The surface this nanobody covers on the crossover junction endodeoxyribonuclease RusA runs along a helix and into the loop that follows it. Methionine, valine and alanine side chains make parts of it greasy, while several arginines add positive charge.

Target sequence: MRRYHITLPFPPSVNHYWYHAKGRHFIKEKGIQYRRSVMVEIVRLRLAVRFSGQIAVRVVANPPDRRKRDLDNLLKAPLDALQHAGVYEDDNQIIDLHIIRGEKVQGGKLDITLTLLEA

Starting nanobody: EVQLVESGGGLVQPGGSLTLSCAASGFSRNPNIVAWYRQAPGKKRELVAGINSNGGELYMDSVKGRFTISRDNAKNSVYLQMNSLRAEDTAVYYCATDENPDSDFKDVWGQGTLVTVSS

Computed backbone of the complex, before any changes:
Amino acid sequence: MRRYHITLPFPPSVNHYWYHAKGRHFIKEKGIQYRRSVMVEIVRLRLAVRFSGQIAVRVVANPPDRRKRDLDNLLKAPLDALQHAGVYEDDNQIIDLHIIRGEKVQGGKLDITLTLLEA
Amino acid sequence: EVQLVESGGGLVQPGGSLTLSCAASGFSRNPNIVAWYRQAPGKKRELVAGINSNGGELYMDSVKGRFTISRDNAKNSVYLQMNSLRAEDTAVYYCATDENPDSDFKDVWGQGTLVTVSS
């Protein structure tokens, strides 16, 4: 069992990350930039390993302000970006997922603990 | 056995251009992310640029607008086009991936190719 601690930027809102057309989601410019920011962190950490086993994910979301935000919406961008950066191949590898709201932090952030589980 | 081999380094004047190549062999599938790093004498190795299998690109601020990364999956090769070279770009350049099917969580690195920009 291997455990990794990753700090990611606070994600853009879902409506700034995706738009919908013809029953599909398409990524917006802020989503492309978020994916790039995450990819930089994953490459620096040497985690672009396409792990094939089961994963546990724990998230502390530190918002940049006190606006109300649904916690599950905060997961969409970082999980997309981690997959895109090649940490794991498919979201269905995540068998344990936990998110909590942390304190306000200037600029916001997500503190993520990834646990790579042995099958 | 998996390998990455860099080529294309050399001596160039400031303002000049070089193209570096990174050839991959022995992989059962193309690595998702291949990244270029560089190490100048007496300095720590630093990330320069990277590309994923979908053509997503990252560049560190020091090279944005001057370097372009590209990928040819048919040749299992990644290229770094370096334009407007400066003395601070002098370094040994390495390509790397975090995916090593022969050994869990070990990086795969090339031997490096020297780029010298004389001022």

Numbering is sequential along each chain, not by an antibody scheme. All structures here are computer models, and the effects on binding are predicted from them rather than measured. Each trial makes replacements in the binder and is compared with the reference, the best design so far.

## Trial 1: Positions 29 and 98

What happens on changing arginine 29 to serine and aspartate 98 to asparagine?

Result: The pair ranks about the same and is not kept. Binder position 29 gives up its salt bridge to target Glu89. Binder Asn98 hydrogen-bonds to the target backbone at Arg46, where the aspartate reached Leu47 and Ala48. New contacts elsewhere may offset the losses.

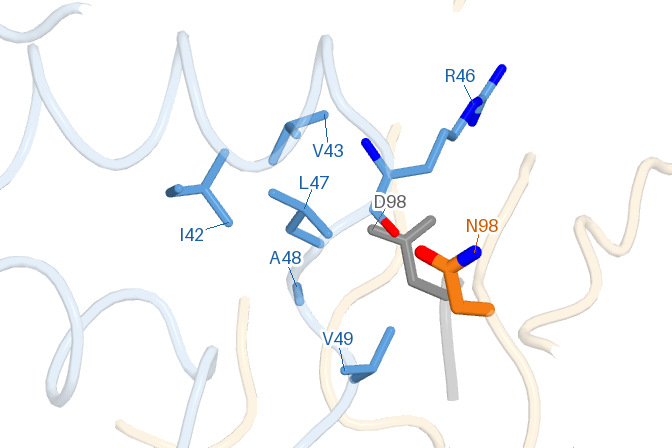
Aspartate 98 to asparagine near target Arg46, Leu47 and Ala48, with the old side chain gray, the new one orange and the target blue. In every panel, a dashed line is a polar contact in that particular model; a bond that most other predictions lack is treated as absent in the text.

## Trial 2: Position 29

What does reversing a charge, arginine 29 to glutamate, do?

Result: It is predicted to impair binding severely and is dropped. The binder's arginine lies against target Arg50 and pairs with target Glu89. The variant cannot be placed reliably, so repulsion from Glu89 is only a plausible explanation.

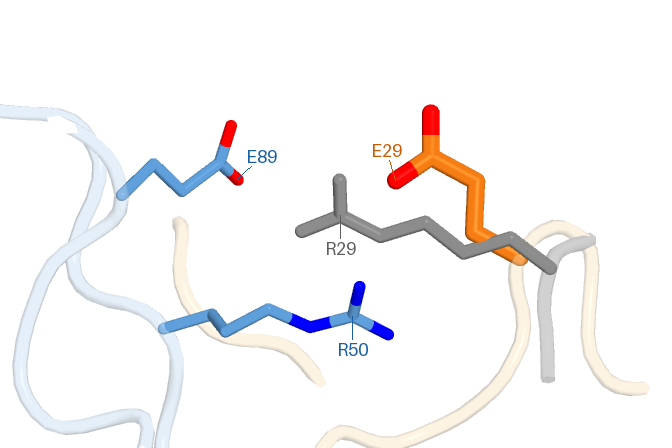
Arginine 29 to glutamate, overlaid on the reference pose beside target Arg50 and Glu89.

## Trial 3: Positions 32, 52 and 105

How do asparagine 32 to glutamate, asparagine 52 to threonine and phenylalanine 105 to tyrosine fare together?

Result: They rank far worse, and the reference stands. In it, binder Asn32 touches target Arg50, Asn52 hydrogen-bonds to target His84, and Phe105 rests on a largely hydrophobic patch. With no dependable model of the variant complex, the cause stays open.

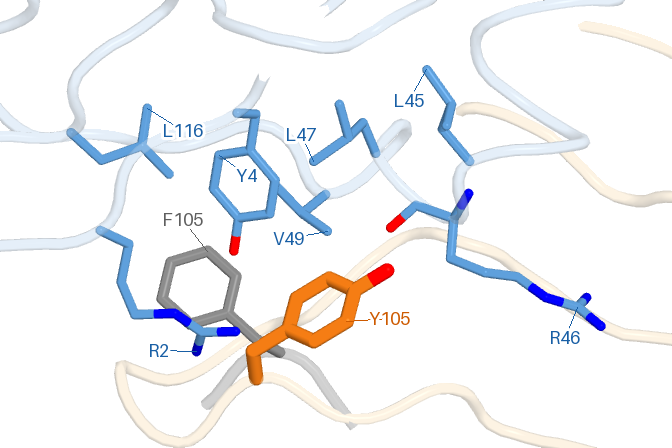
Phenylalanine 105 to tyrosine, overlaid on the reference pose near target Arg2, Tyr4, Val49 and Leu116.

## Trial 4: Positions 30, 101 and 105

What about asparagine 30 to serine, proline 101 to valine and phenylalanine 105 to isoleucine?

Result: The set is computed to be favorable and becomes the reference. Binder Ser30 retains a backbone hydrogen bond to target Arg50, and position 101 has no lasting contact before or after. Binder Ile105 stays on target Val49 and Phe51, trading Arg2 and Leu116 for Tyr4. The credit cannot be assigned to one replacement.

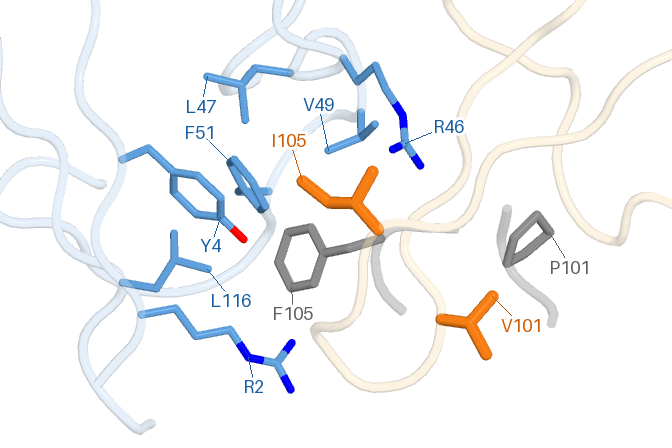
Phenylalanine 105 to isoleucine and proline 101 to valine, with target Tyr4, Val49 and Phe51.

## Trial 5: Positions 53 and 56

In the binder's CDR2 loop, what follows from serine 53 to glutamine and glycine 56 to phenylalanine?

Result: Together they are expected to help, and both are carried forward. The longer Gln53 hydrogen-bonds to target Arg50, which serine only grazed. Phe56 lays a ring against target Ile32, Arg35, Arg36, Met39 and His84, where glycine offered almost nothing. Either could account for the gain.

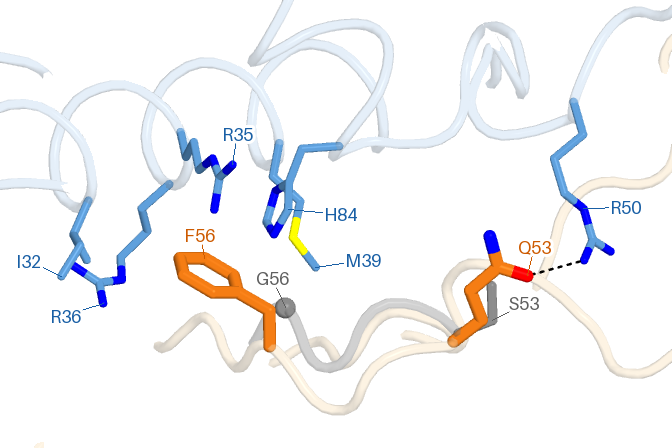
Glycine 56 to phenylalanine and serine 53 to glutamine, with target Ile32, Met39, Arg50 and His84.

## Trial 6: Positions 31, 35 and 104

What is the effect of proline 31 to aspartate, alanine 35 to tryptophan and aspartate 104 to tyrosine?

Result: The combination is computed to be strongly unfavorable and is discarded. Tyrosine cannot keep binder Asp104's salt bridge to target Arg2, and tryptophan may be too bulky for an alanine's place near target Val43. Both ideas are tentative, since the variant's placement is uncertain.

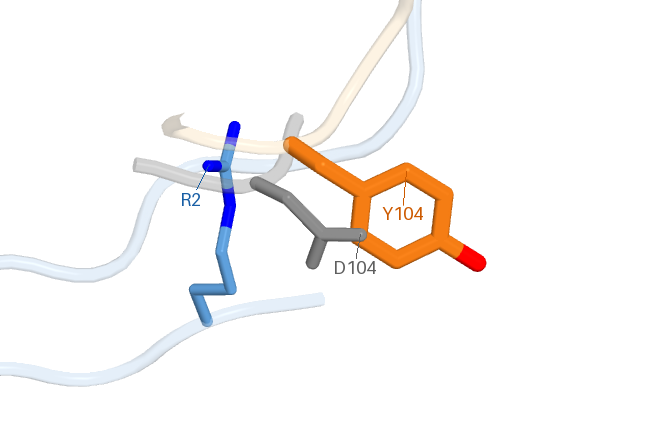
Aspartate 104 to tyrosine beside target Arg2.

## Trial 7: Position 58

How does the design respond to leucine 58 to phenylalanine?

Result: This replacement is predicted to improve binding and joins the reference. The ring keeps leucine's contacts with target Arg36, Met39 and Val40 and extends to Val43. Covering more of the helix's greasy face is the likely benefit.

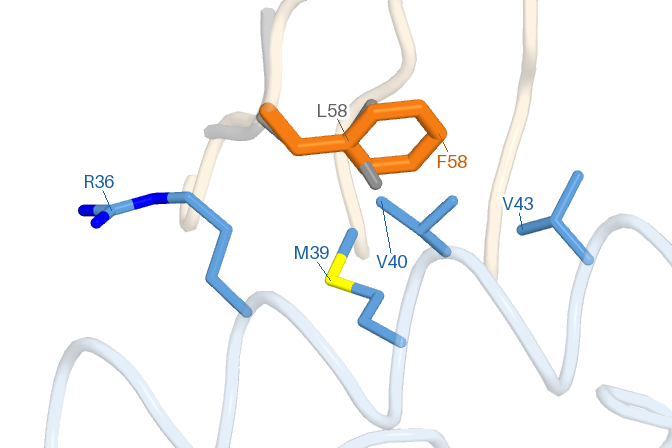
Leucine 58 to phenylalanine against target Arg36, Met39, Val40 and Val43.

## Trial 8: Position 56

What comes of a larger ring, phenylalanine 56 to tryptophan?

Result: The ranking hardly moves, so phenylalanine stays. Both rings touch target Ile32, Met39 and His84, with tryptophan exchanging Arg36 for Arg35. The added bulk seems to rearrange contacts to no net advantage.

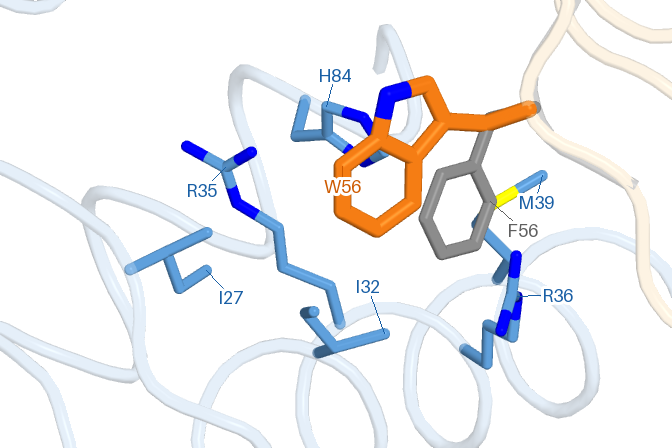
Phenylalanine 56 to tryptophan among target Ile32, Arg35, Arg36, Met39 and His84.

## Trial 9: Positions 29, 57 and 98

Where do arginine 29 to phenylalanine, glutamate 57 to proline and aspartate 98 to asparagine lead?

Result: The variant ranks worse and is set aside. Salt bridges from binder position 29 to target Glu89 and from position 98 to target Arg46 disappear, as does position 57's backbone hydrogen bond to target Arg36. Any of these polar losses could contribute.

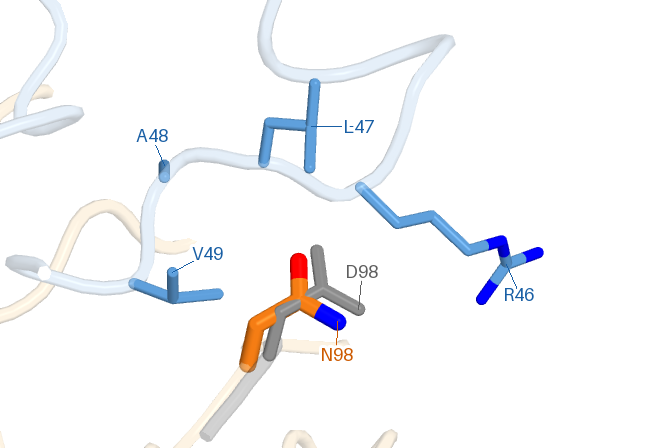
Aspartate 98 to asparagine beside target Arg46, Leu47, Ala48 and Val49.

## Trial 10: Position 105

What if the starting residue returns, isoleucine 105 to phenylalanine?

Result: The reversal ranks better and is adopted. Isoleucine touches target Tyr4 and Val49, while the ring also reaches Arg2, Phe51 and Leu116, probably filling the patch more fully. This suggests that trial 4 owed its gain to binder Ser30, Val101 or both, although the surrounding design has since changed.

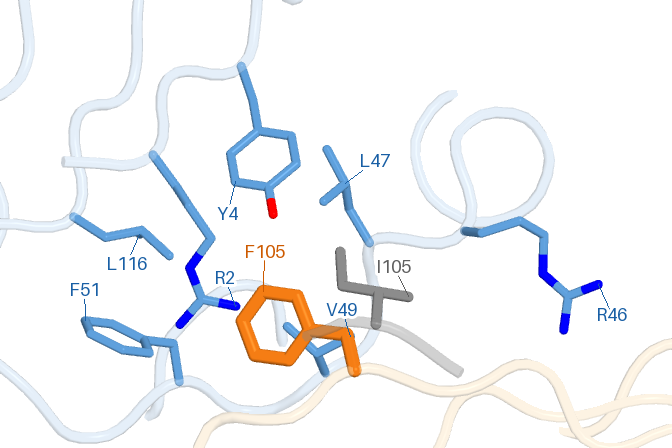
Isoleucine 105 to phenylalanine with target Arg2, Tyr4, Val49, Phe51 and Leu116.

## Trial 11: Positions 33, 52 and 98

How do isoleucine 33 to glycine, asparagine 52 to serine and aspartate 98 to leucine compare with the reference?

Result: They are expected to hurt greatly and are not retained. Glycine abandons isoleucine's contacts with target Met39, Val43, Ala48 and Ala85. Leucine still lies against the target loop but cannot supply aspartate's salt bridge to Arg46 or its hydrogen bonds to the loop backbone. These losses look more important than the change at binder position 52, where serine meets target Met39.

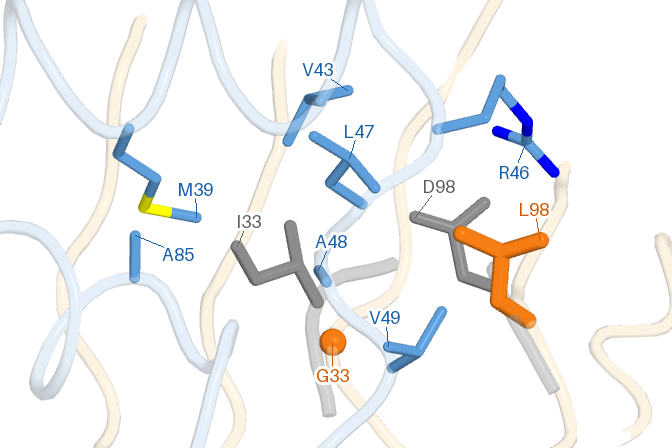
Aspartate 98 to leucine and isoleucine 33 to glycine, with target Met39, Val43, Arg46 and Ala48.

## Trial 12: Positions 29 and 108

What do arginine 29 to tryptophan and valine 108 to glutamine bring?

Result: A large loss of binding is predicted, so neither is kept. Tryptophan holds neither of the arginine's partners, target Arg50 and Glu89. Binder Val108 only skimmed target Arg46, making position 29 the likelier cause, though it is not isolated.

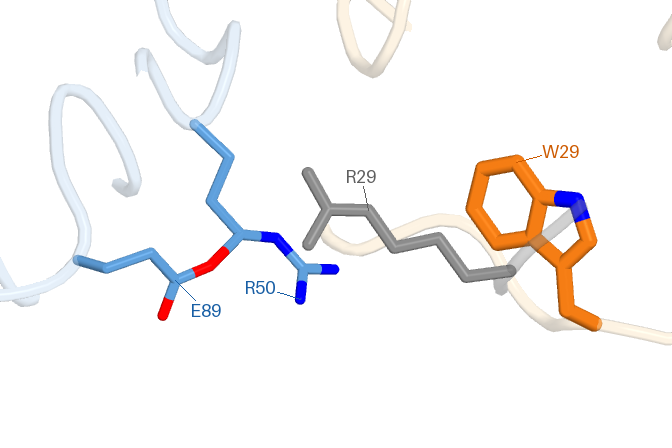
Arginine 29 to tryptophan near target Arg50 and Glu89.

## Trial 13: Positions 29, 31 and 50

What happens with arginine 29 to glutamate, proline 31 to glutamate and glycine 50 to arginine?

Result: This design ranks far below the reference and is rejected. No trustworthy arrangement of the complex emerges. Binder Pro31 and Gly50 had only glancing contacts, and Glu29, already very unfavorable alone, may be enough to explain the drop.

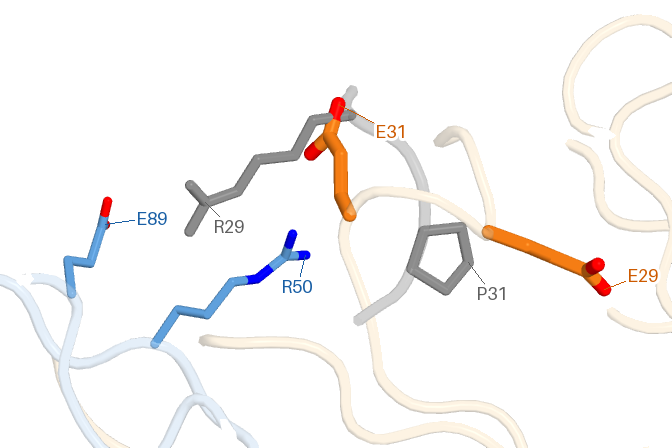
Proline 31 to glutamate and arginine 29 to glutamate, overlaid on the reference pose by target Arg50 and Glu89.

## Trial 14: Position 57

How does another charge reversal, glutamate 57 to lysine, play out?

Result: It is computed to be roughly neutral, and glutamate remains. Either residue hydrogen-bonds to target Arg36 through its own backbone, which may be why side-chain charge matters little.

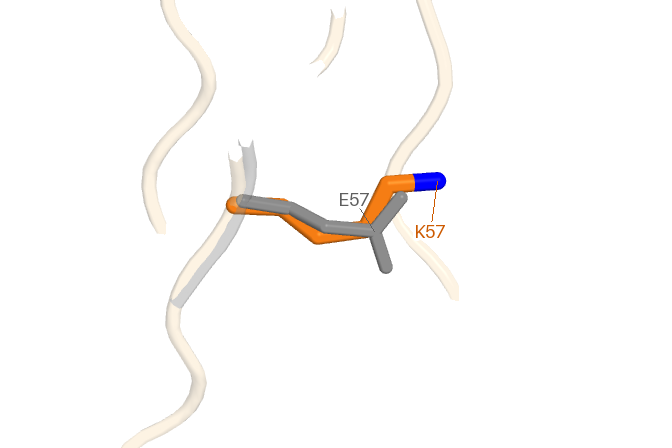
Glutamate 57 to lysine, with no target residue near enough to draw.

## Trial 15: Positions 29 and 105

What follows from arginine 29 to asparagine and phenylalanine 105 to aspartate?

Result: The pair is predicted to impair binding sharply and is left behind. Binder Asp105 forms a salt bridge to target Arg2 but forfeits the ring's contacts with Tyr4, Val49, Phe51 and Leu116. Binder Asn29 loses hold of target Arg50 and Glu89. The new charge pair apparently cannot repay these combined losses.

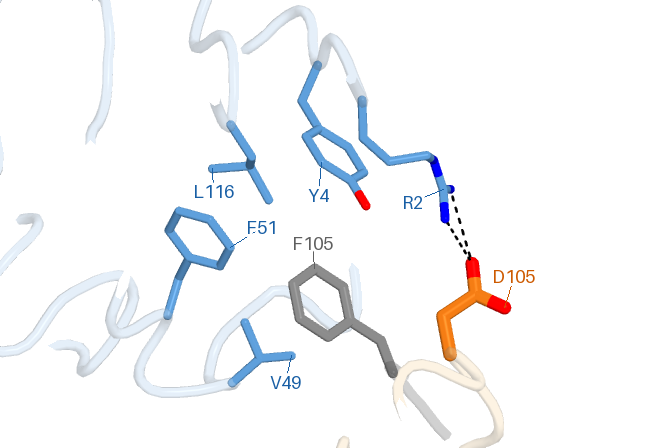
Phenylalanine 105 to aspartate with target Arg2, Tyr4, Val49, Phe51 and Leu116.

## Trial 16: Positions 33 and 56

What about smaller side chains, isoleucine 33 to valine and phenylalanine 56 to serine?

Result: Little change in binding is expected, and the reference holds. Valine loses target Ala85 but preserves contact with Met39, Val43 and Ala48. Serine exchanges the ring's packing for a hydrogen bond to target His84, which may partly compensate.

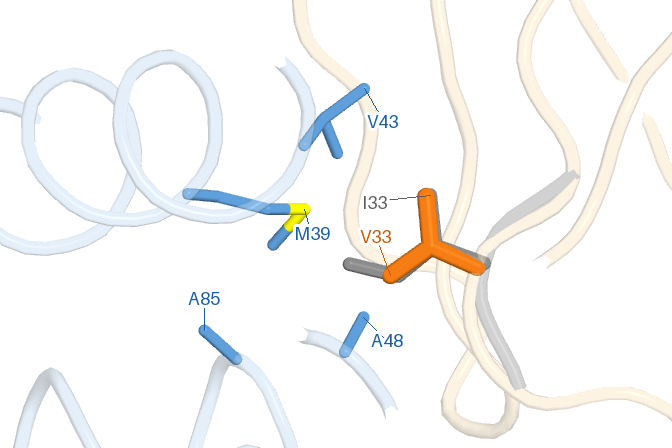
Isoleucine 33 to valine among target Met39, Val43, Ala48 and Ala85.

## Trial 17: Positions 33, 57 and 103

How does isoleucine 33 to valine fare alongside glutamate 57 to aspartate and serine 103 to glutamate?

Result: The variant ranks about level and is not adopted. Valine again retains most of isoleucine's packing, and binder Asp57 keeps the backbone bond to target Arg36. Binder Glu103 adds contact with target Phe51 and hydrogen bonds to target Ser52. The contacts do not explain why these additions bring no gain.

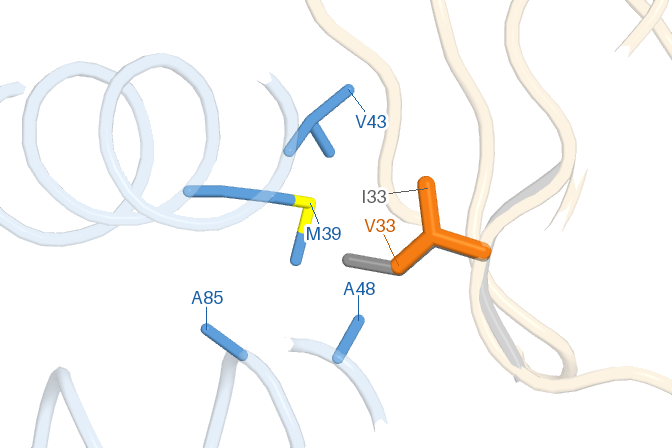
Isoleucine 33 to valine beside target Met39, Val43, Ala48 and Ala85.

## Trial 18: Position 56

What does phenylalanine 56 to serine do alone?

Result: Predicted binding is essentially unchanged, and phenylalanine is retained. The ring's broad contact with the helix goes, while binder Ser56 and Asn52 gain hydrogen bonds to target His84. A ring thus appears optional here, which hints that binder Gln53 mattered in trial 5 without proving it.

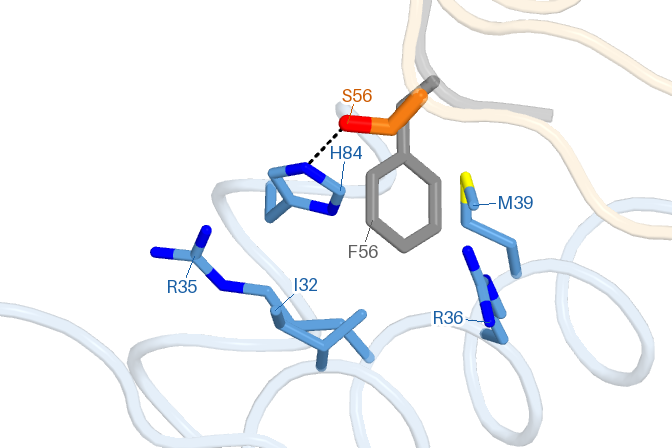
Phenylalanine 56 to serine with target Ile32, Arg35, Arg36, Met39 and His84.

## Trial 19: Position 57

What is the effect of glutamate 57 to tryptophan?

Result: It is expected neither to help nor to hurt, so the reference stays. Tryptophan keeps the backbone bond to target Arg36 and also leans against that residue. Elsewhere, binder Asp107 loses its salt bridge to target Arg46, possibly cancelling any benefit.

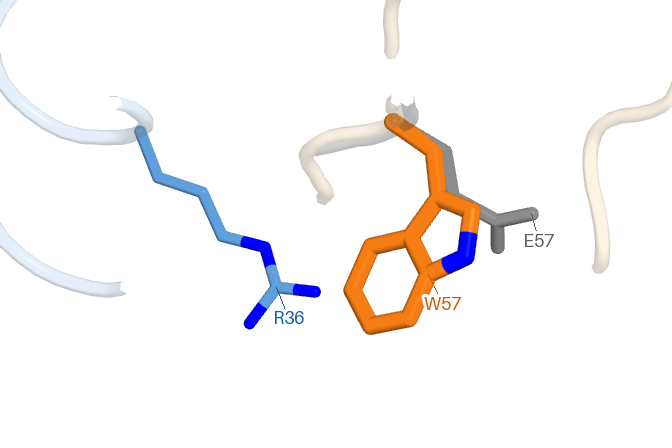
Glutamate 57 to tryptophan beside target Arg36.

## The overall best design

The design from trial 10 ranks far better than the start, and its interface is modelled with confidence. It carries asparagine 30 to serine, serine 53 to glutamine, glycine 56 to phenylalanine, leucine 58 to phenylalanine and proline 101 to valine.

Final sequence: EVQLVESGGGLVQPGGSLTLSCAASGFSRSPNIVAWYRQAPGKKRELVAGINQNGFEFYMDSVKGRFTISRDNAKNSVYLQMNSLRAEDTAVYYCATDENVDSDFKDVWGQGTLVTVSS

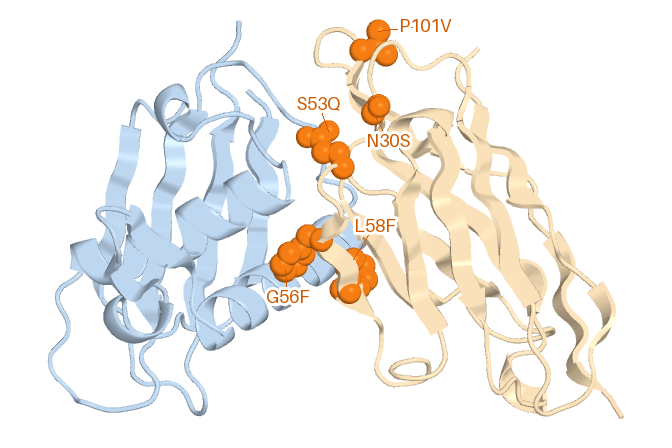
The whole final complex, with the target pale blue, the binder pale orange and side chains that differ from the start as orange spheres.

## What this target wants

The predictions most clearly favor phenylalanine at binder positions 58 and 105, each supported by a single replacement. Phe58 covers the target helix around Met39, Val40 and Val43, and Phe105 covers the target patch of Tyr4, Val49, Phe51 and Leu116. Binder position 33 appears to want a branched hydrophobic residue, either isoleucine or valine.

Polar contacts complete the favored interface. Binder Arg29 pairs with target Glu89, binder Ser30 and Gln53 hydrogen-bond to target Arg50, and binder Asp98 and Asp107 pair with target Arg46. Arginine is the safest choice at binder position 29: every variant lacking it ranks lower except the one combining Ser29 with Asn98. There is more freedom at position 56, where serine and tryptophan match phenylalanine, and at 57, provided its backbone hydrogen bond survives.

The predictions argue most directly against glutamate at binder position 29. On the weaker evidence of combined replacements, they also discourage aromatic residues at 29, glycine at 33, proline at 57, leucine at 98 and aspartate at 105.